The target is a GAF domain-containing protein from Chloroflexota.

Target sequence: MESPLDSGNPPVMLLAAFTEAFPDHVMQFLTRAPGREMWVAASYSSDEAVTLVAPEVEGRATFNLQSAKIKQTITRRPLPRWARYPVGVTMLLVQDGLDLIGLNMLVMGNEPPGPRFDYGSGMAVAALWHDLYQLDYTIDTLIDIVDRTRREYVENNE

Starting binder sequence: MKTFKEIKEEFIEELKEFLKDLGMEVDVEEIIKKYGGEISNPESMELLIKALKKQFKIKKKQLQ

The two are predicted to dock like this:
Amino acid sequence: MESPLDSGNPPVMLLAAFTEAFPDHVMQFLTRAPGREMWVAASYSSDEAVTLVAPEVEGRATFNLQSAKIKQTITRRPLPRWARYPVGVTMLLVQDGLDLIGLNMLVMGNEPPGPRFDYGSGMAVAALWHDLYQLDYTIDTLIDIVDRTRREYVENNE
Amino acid sequence: MKTFKEIKEEFIEELKEFLKDLGMEVDVEEIIKKYGGEISNPESMELLIKALKKQFKIKKKQLQ
């Protein structure tokens, strides 16, 4: 039985955007947030940091473990709101035993800008981390992770 | 003046020749379908083909 688009077709512009954002890197991973119109593309980086690009909101942010703990970029600037879900999801997964590695990530999709886009980006990035480590997941397990991220990272002012 | 179908065929042939010169065996129609979706204008097609060529060139360089 052919899967009827669980992966779906990514936006036409995704590959071009990835190539422009990371011109010396091959796009090695492409993951769709289950049940959403959000995708994340990624390549390994030589850094021990993660660079997130969201061209649809003209956003770029780089973080490591230390900066993410205090909700900052590696340049000691507050994380922009669009990045807090992807970064927070990464931090929760690290708390649960995931090894953080350097990645170049680009998020893109058809979710409306604002909270849906931000949440969907978190779903896509959570899925990417699971795919990278060959870990199983369902829509529900990813929703649980992102809901925890909202409570413990995004909406936690401490 | 060329139709979009003719323009699309020219870009696809361009990519096939590029991949042949790189020595890579790739199903070009499958790749276009995967990333191109329902492209209906020449500007989007050109952008996709340029991006694909850059990606394959980087990939070939990394395999050496």

All structures and changes in binding described here are computational predictions, not experimental observations.

## Mutant 1: Ile39Met and Leu48Gly

In the starting binder, which is the first working design, loop residue Ile39 rests against target Val12, and Leu48 in helix 3 grazes target Leu15. With Ile39Met and Leu48Gly, predicted affinity decreases sharply. The binder can no longer be placed reliably on the target. Glycine may destabilize helix 3, although its effect cannot be separated from that of the methionine.

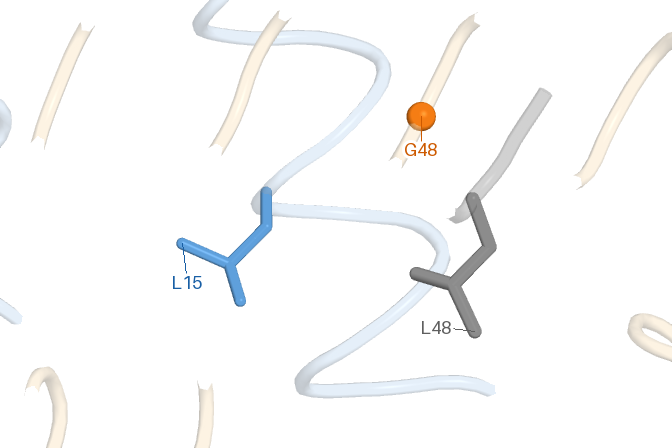
Leu48Gly beside target Leu15, with the old side chain in gray, the new residue in orange and the target in blue. In every panel, a dashed line is a polar contact in that particular model; some don't hold up in repeat predictions, and the text doesn't count them.

## Mutant 2: Lys33Tyr and Leu47Ser

Lys33Tyr alters a helix 2 residue that just reaches target Asn9, while Leu47Ser replaces a helix 3 leucine lying against target Met13. The mutant scores far below the working design, and its binding mode is uncertain. Loss of the nonpolar contact with Met13 is a plausible cause, but the tyrosine may contribute.

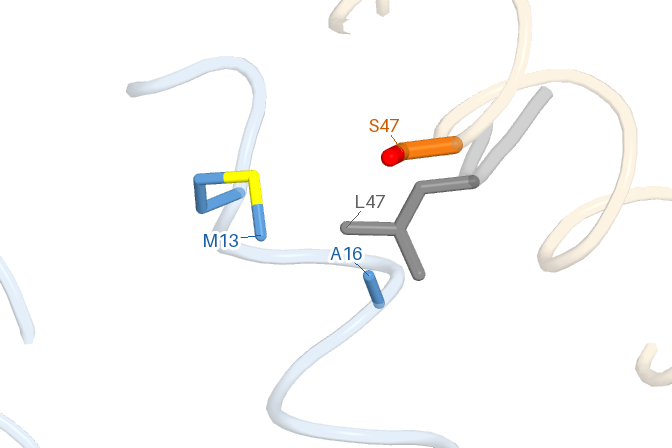
Leu47Ser with target Met13 and Ala16.

## Mutant 3: Leu52Asn

Binder Leu52, in helix 3, packs against target Leu15. Leu52Asn alone produces a large decrease in predicted affinity and leaves no well-defined complex. Asparagine is close to leucine in size but polar, so the likely cost is burying an amide against a side chain that cannot hydrogen-bond with it.

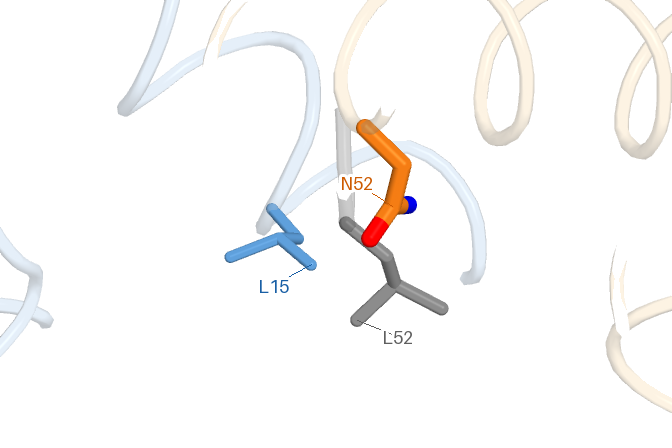
Leu52Asn overlaid on the working design's pose, next to target Leu15.

## Mutant 4: Leu47Glu

Leu47Glu puts an acidic side chain in place of the leucine that contacts target Met13. The result scores far below the working design, with no dependable placement on the target. This single change suggests that position 47 needs to be nonpolar: a carboxylate is costly to remove from water, and methionine offers little in return.

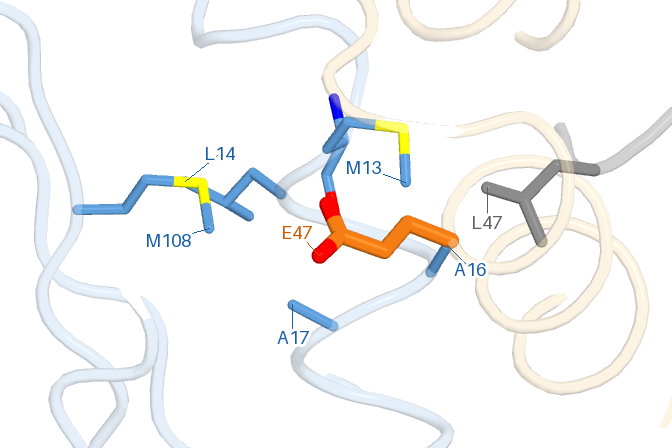
Leu47Glu overlaid on the working design's pose, with target Met13, Leu14, Ala16, Ala17 and Met108.

## Mutant 5: Gln55Met and Lys59Asn

Gln55Met and Lys59Asn both fall in helix 3. Binder Gln55 lies against target Leu15 and Val26 and hydrogen-bonds to target Thr19 and the backbone of His25 and Met27, whereas binder Lys59 only brushes Val26. Predicted affinity decreases greatly, and the bound arrangement becomes uncertain. Methionine cannot reproduce the amide's hydrogen bonds, which probably matters, though neither change is tested alone.

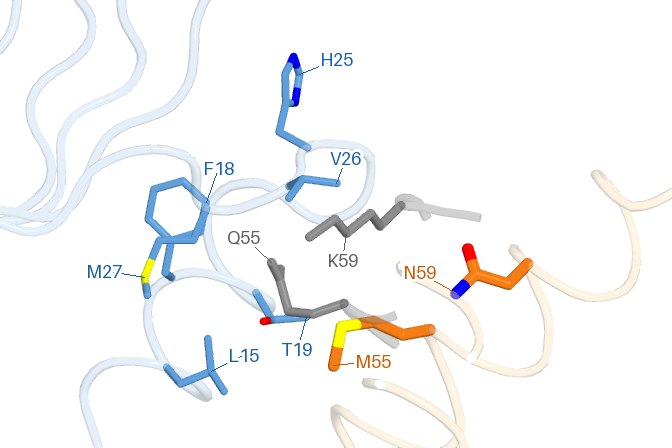
Gln55Met and Lys59Asn overlaid on the working design's pose, with target residues including Thr19, His25, Val26 and Met27.

## Mutant 6: Leu52Pro

Leu52Pro replaces the helix 3 leucine that meets target Leu15. This mutant scores far below the working design and yields no reliable complex. Proline lacks the backbone NH needed for helical hydrogen bonding, so it probably distorts the helix as well as removing the leucine's contact.

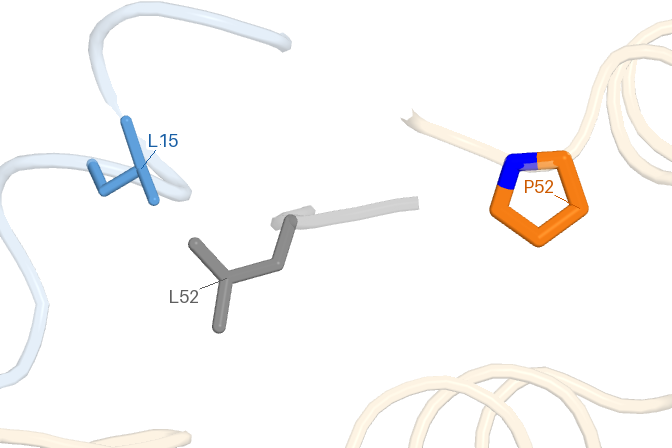
Leu52Pro overlaid on the working design's pose, beside target Leu15.

## Mutant 7: Tyr35Leu and Ala51Ile

Tyr35Leu removes a helix 2 ring that covers target Leu15 and Met27, and Ala51Ile enlarges a helix 3 residue set against target Leu15 and Ala16. A steep decrease in predicted affinity follows, and the new contacts cannot be assigned. Isoleucine may crowd a close approach between helices, leucine may cover less surface than the ring, or both.

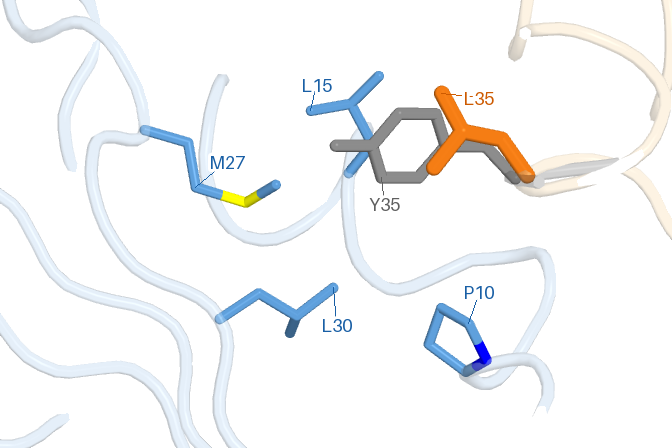
Tyr35Leu overlaid on the working design's pose, with target Pro10, Leu15, Met27 and Leu30.

## Mutant 8: Leu52Asn and Lys54Arg

Leu52Asn, at the contact with target Leu15, is now paired with Lys54Arg, at a helix 3 lysine that leans on target Thr19. The pair scores far below the working design, without a trustworthy bound structure. Leu52Asn does this by itself, so the result shows only that arginine does not rescue it.

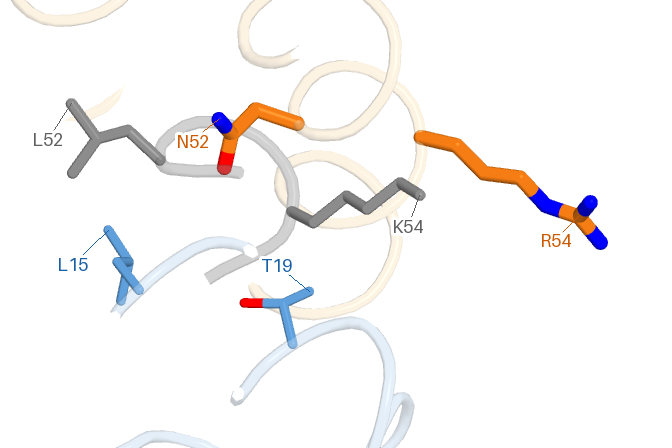
Leu52Asn and Lys54Arg overlaid on the working design's pose, with target Leu15 and Thr19.

## Mutant 9: Ala51Ile and Leu52Phe

Ala51Ile and Leu52Phe enlarge neighboring binder residues that both contact target Leu15, with Ala51 also meeting target Ala16. Predicted affinity decreases by a wide margin, and the binder's position is unresolved. Both replacements are nonpolar, which points to excess bulk or the wrong shape at one or both positions.

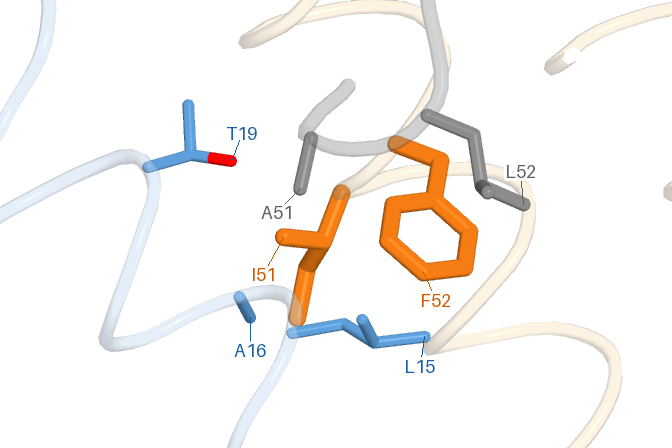
Ala51Ile and Leu52Phe with target Leu15, Ala16 and Thr19.

## Mutant 10: Ile58Val and Gln62Asn

Late in helix 3, binder Ile58 sits against the target loop at Asp24, His25 and Val26, and binder Gln62 skims Asp24 and Val26. Ile58Val and Gln62Asn shorten each by one carbon. The mutant scores far below the working design and has no clear binding mode. Reaching this loop may require longer side chains, though the responsible position is not isolated.

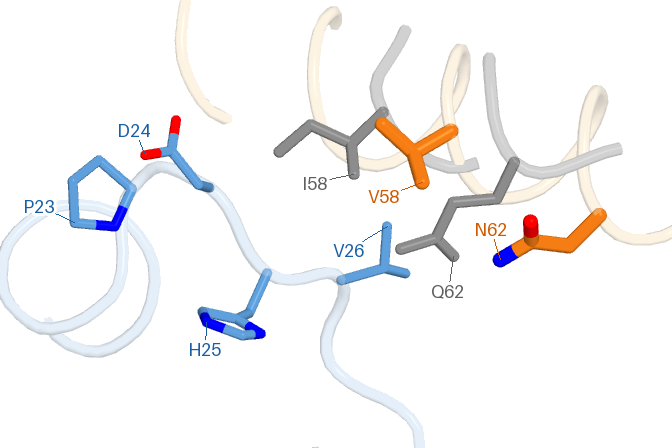
Ile58Val and Gln62Asn with target Pro23, Asp24, His25 and Val26.

## Mutant 11: Ser44Glu

Ser44Glu lengthens a helix 3 residue that has no persistent contact with the target. Predicted affinity increases, and the mutant becomes the working design. Glu44 now lies against target Val12. Since valine is uncharged, the benefit may come from glutamate's methylene groups meeting it while the carboxylate stays in water.

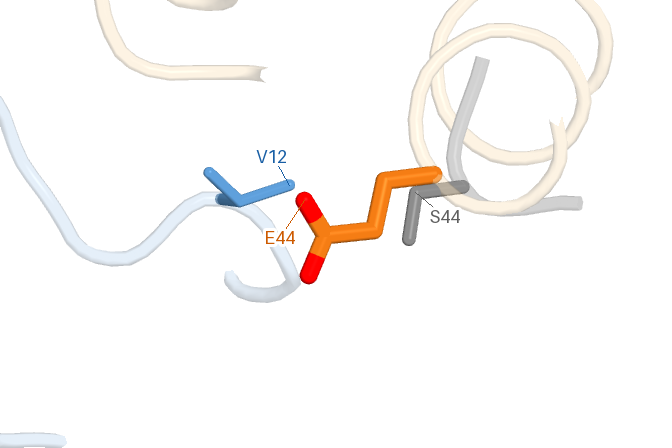
Ser44Glu with target Val12.

## Mutant 12: Gly37Ile

Binder Gly37 sits in the loop between helices 2 and 3, in marginal contact with target Asn9. Gly37Ile scores below the working design and is not kept. Isoleucine makes only the same faint contact, so the interface does not explain the decrease. The loop may need glycine's backbone freedom.

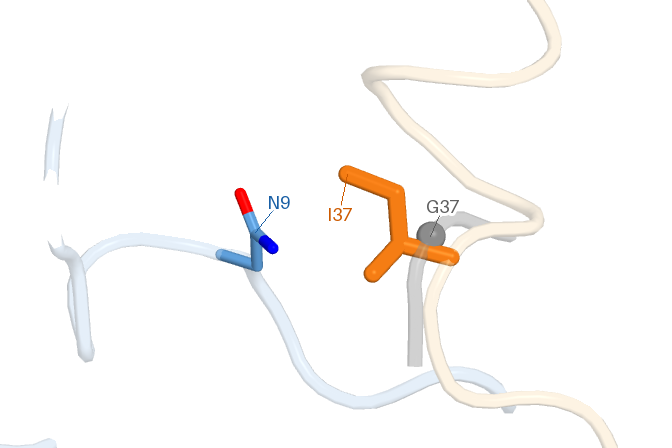
Gly37Ile with target Asn9.

## Mutant 13: Ile39Ala

Ile39Ala trims the binder loop residue that rests on target Val12. Predicted affinity increases substantially, and the change is carried forward with Glu44. Ala39 still meets Val12, and binder Leu48 now packs against target Leu15, while binder Glu44 loses its Val12 contact. The smaller side chain may let helix 3 settle more snugly onto the target.

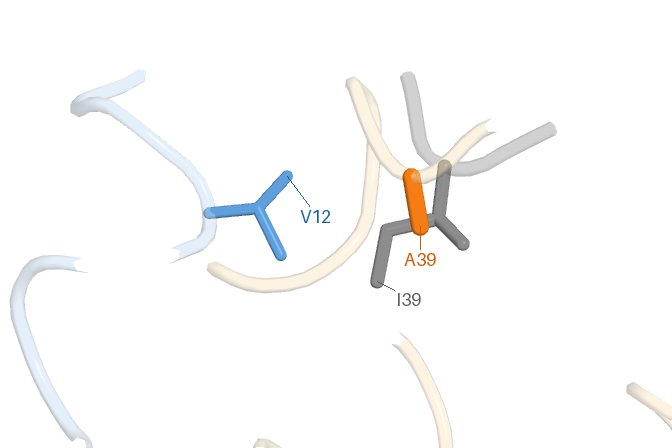
Ile39Ala with target Val12.

## Mutant 14: Ile7Val and Lys34Phe

Ile7Val affects a helix 1 residue with no lasting target contact, and Lys34Phe replaces a helix 2 lysine that lightly touches target Asn9, Pro10 and Leu30. Together they score above the working design, and both are kept. Phe34 packs against Pro10 and Leu30, while Val7 remains outside the interface. An aromatic ring on this nonpolar patch is the likelier source of the gain, but an effect of valine on the fold is not excluded.

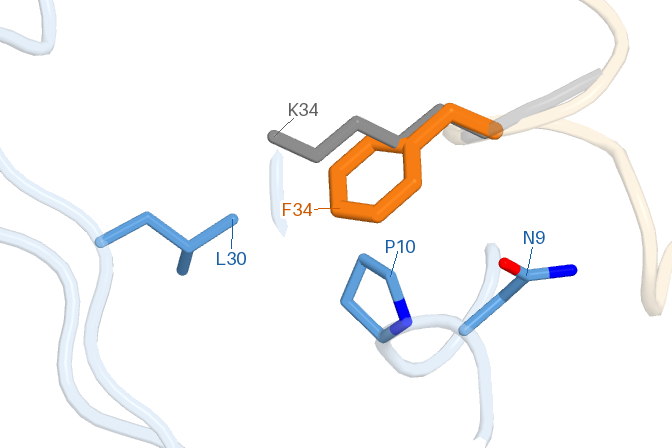
Lys34Phe with target Asn9, Pro10 and Leu30.

## Mutant 15: Glu38Leu and Leu47Gly

Glu38Leu changes a binder loop residue that grazes target Asn9, Pro10 and Val12, and Leu47Gly removes the side chain facing target Met13. Predicted affinity decreases drastically, leaving no reliable picture of the complex. The result fits the earlier losses with serine and glutamate at position 47, and glycine may also loosen the helix. The share due to Glu38Leu is unknown.

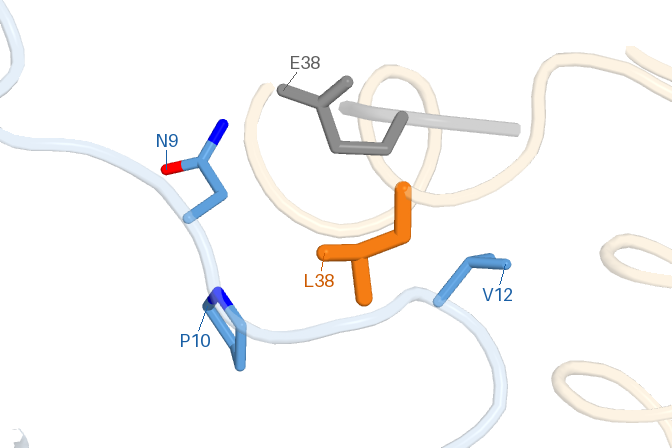
Glu38Leu overlaid on the working design's pose, with target Asn9, Pro10 and Val12.

## Mutant 16: Glu38Tyr and Gln55Ser

Glu38Tyr places a ring at the light contact with target Asn9, Pro10 and Val12. Gln55Ser shortens the residue that hydrogen-bonds to target Thr19 and the His25 and Met27 backbone. The combination scores far below the working design, and its placement is uncertain. Serine is polar but probably too short to bridge these partners, although the tyrosine could also be harmful.

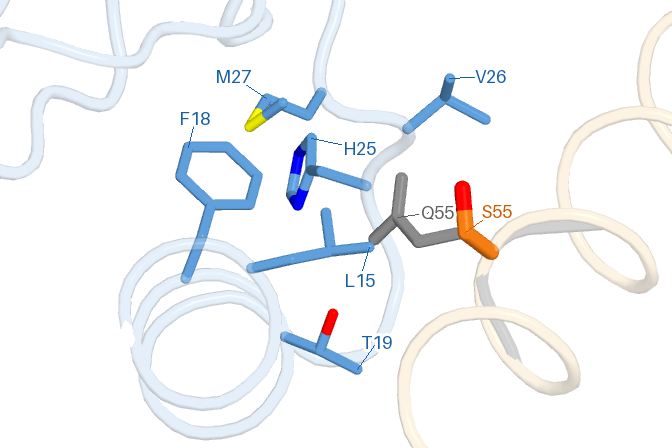
Gln55Ser overlaid on the working design's pose, with target residues including Leu15, Thr19, His25 and Met27.

## Mutant 17: Tyr35Phe

Tyr35Phe removes the hydroxyl from a binder ring that, in the working design, contacts target Pro10 and Met27. Predicted affinity is essentially unchanged, and tyrosine stays. Phe35 keeps those contacts and adds target Leu15 and Leu30 without net benefit. The hydroxyl thus appears dispensable, with the ring supplying the packing.

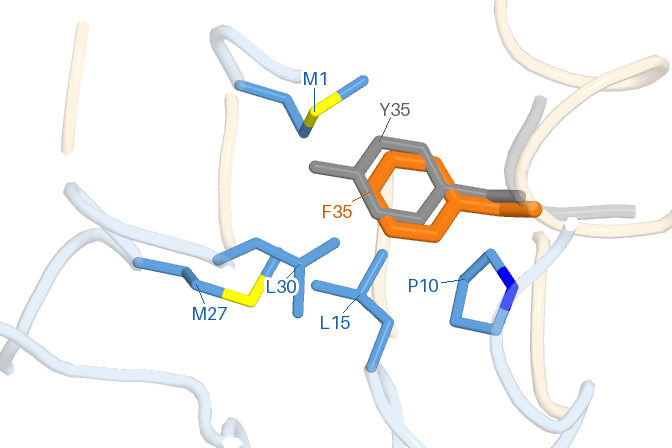
Tyr35Phe with target Met1, Pro10, Leu15, Met27 and Leu30.

## Mutant 18: Glu38Asp and Ile58Leu

Glu38Asp shortens the acidic residue that brushes target Asn9, Pro10 and Val12, and Ile58Leu reshapes the side chain against target Asp24, His25 and Val26. This mutant scores above the working design and replaces it. Asp38 only skims Asn9 and Pro10. Leu58 retains Asp24 and His25, while binder Gln62 takes over the packing against Val26. Leucine's shape or greater helix propensity may help, but the gain belongs to the pair.

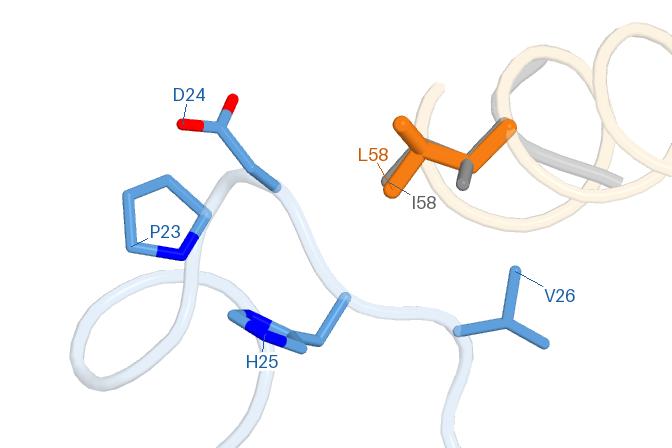
Ile58Leu with target Pro23, Asp24, His25 and Val26.

## Mutant 19: Glu9Lys and Leu63Met

Glu9Lys reverses a charge in helix 1, and Leu63Met alters the end of helix 3. Neither original residue contacts the target consistently. The mutant scores about level with the working design and is not adopted. The new side chains also stay out of the interface, which probably accounts for the neutral result.

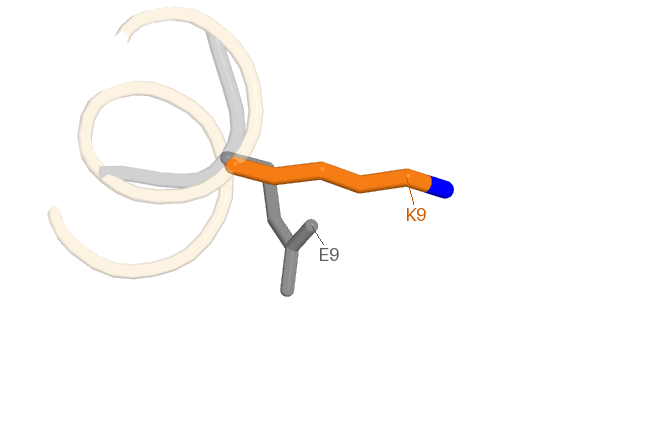
Glu9Lys, with no target residue near enough to be drawn.

## The final design

The best design overall is mutant 18, which carries Ile7Val, Lys34Phe, Glu38Asp, Ile39Ala, Ser44Glu and Ile58Leu. Its predicted affinity is far above that of the starting binder, and its interface is modelled with confidence.

Final binder sequence: MKTFKEVKEEFIEELKEFLKDLGMEVDVEEIIKFYGGDASNPEEMELLIKALKKQFKLKKKQLQ

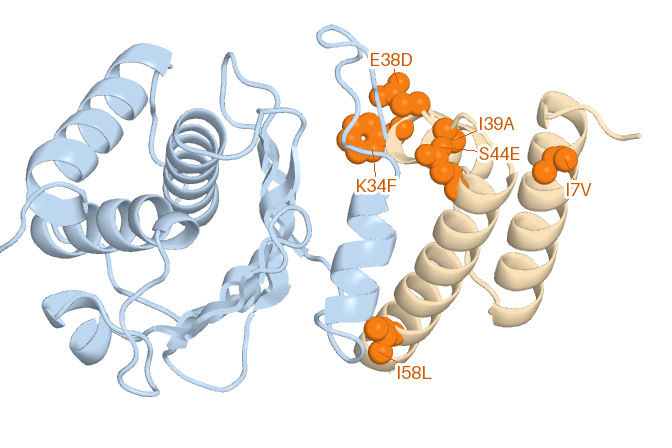
The final complex, with the target in pale blue, the binder in pale orange and side chains that differ from the start as orange spheres.

## What the target wants from a binder

The predictions favor a helix with a closely fitted nonpolar face: binder Leu47 against target Met13, binder Leu48 and Leu52 against target Leu15, and a small Ala51 against target Leu15 and Ala16. Further along, they favor glutamine at binder position 55, whose amide links target Thr19 to the backbone of His25 and Met27. Binder Lys54 contacts target Thr19 and hydrogen-bonds to the backbone of target Pro23, while binder Leu58 and Gln62 have the reach to cover the target loop from Asp24 to Val26.

Beside this helix, the predictions favor aromatic rings at binder positions 34 and 35, over the patch formed by target Pro10, Met27, Leu30 and Trp39. Tyrosine and phenylalanine serve about equally at 35. Near target Val12, alanine is strongly preferred to isoleucine at binder position 39, and glutamate is preferred to serine at 44, where it again meets Val12 in the final complex.

The clearest things to avoid in the binder, each predicted from a single change, are an acidic residue at 47, asparagine or proline at 52, and isoleucine in place of Gly37. Paired changes argue, less certainly, against glycine within helix 3, extra bulk at 51 and 52, replacing Gln55, and shortening both 58 and 62.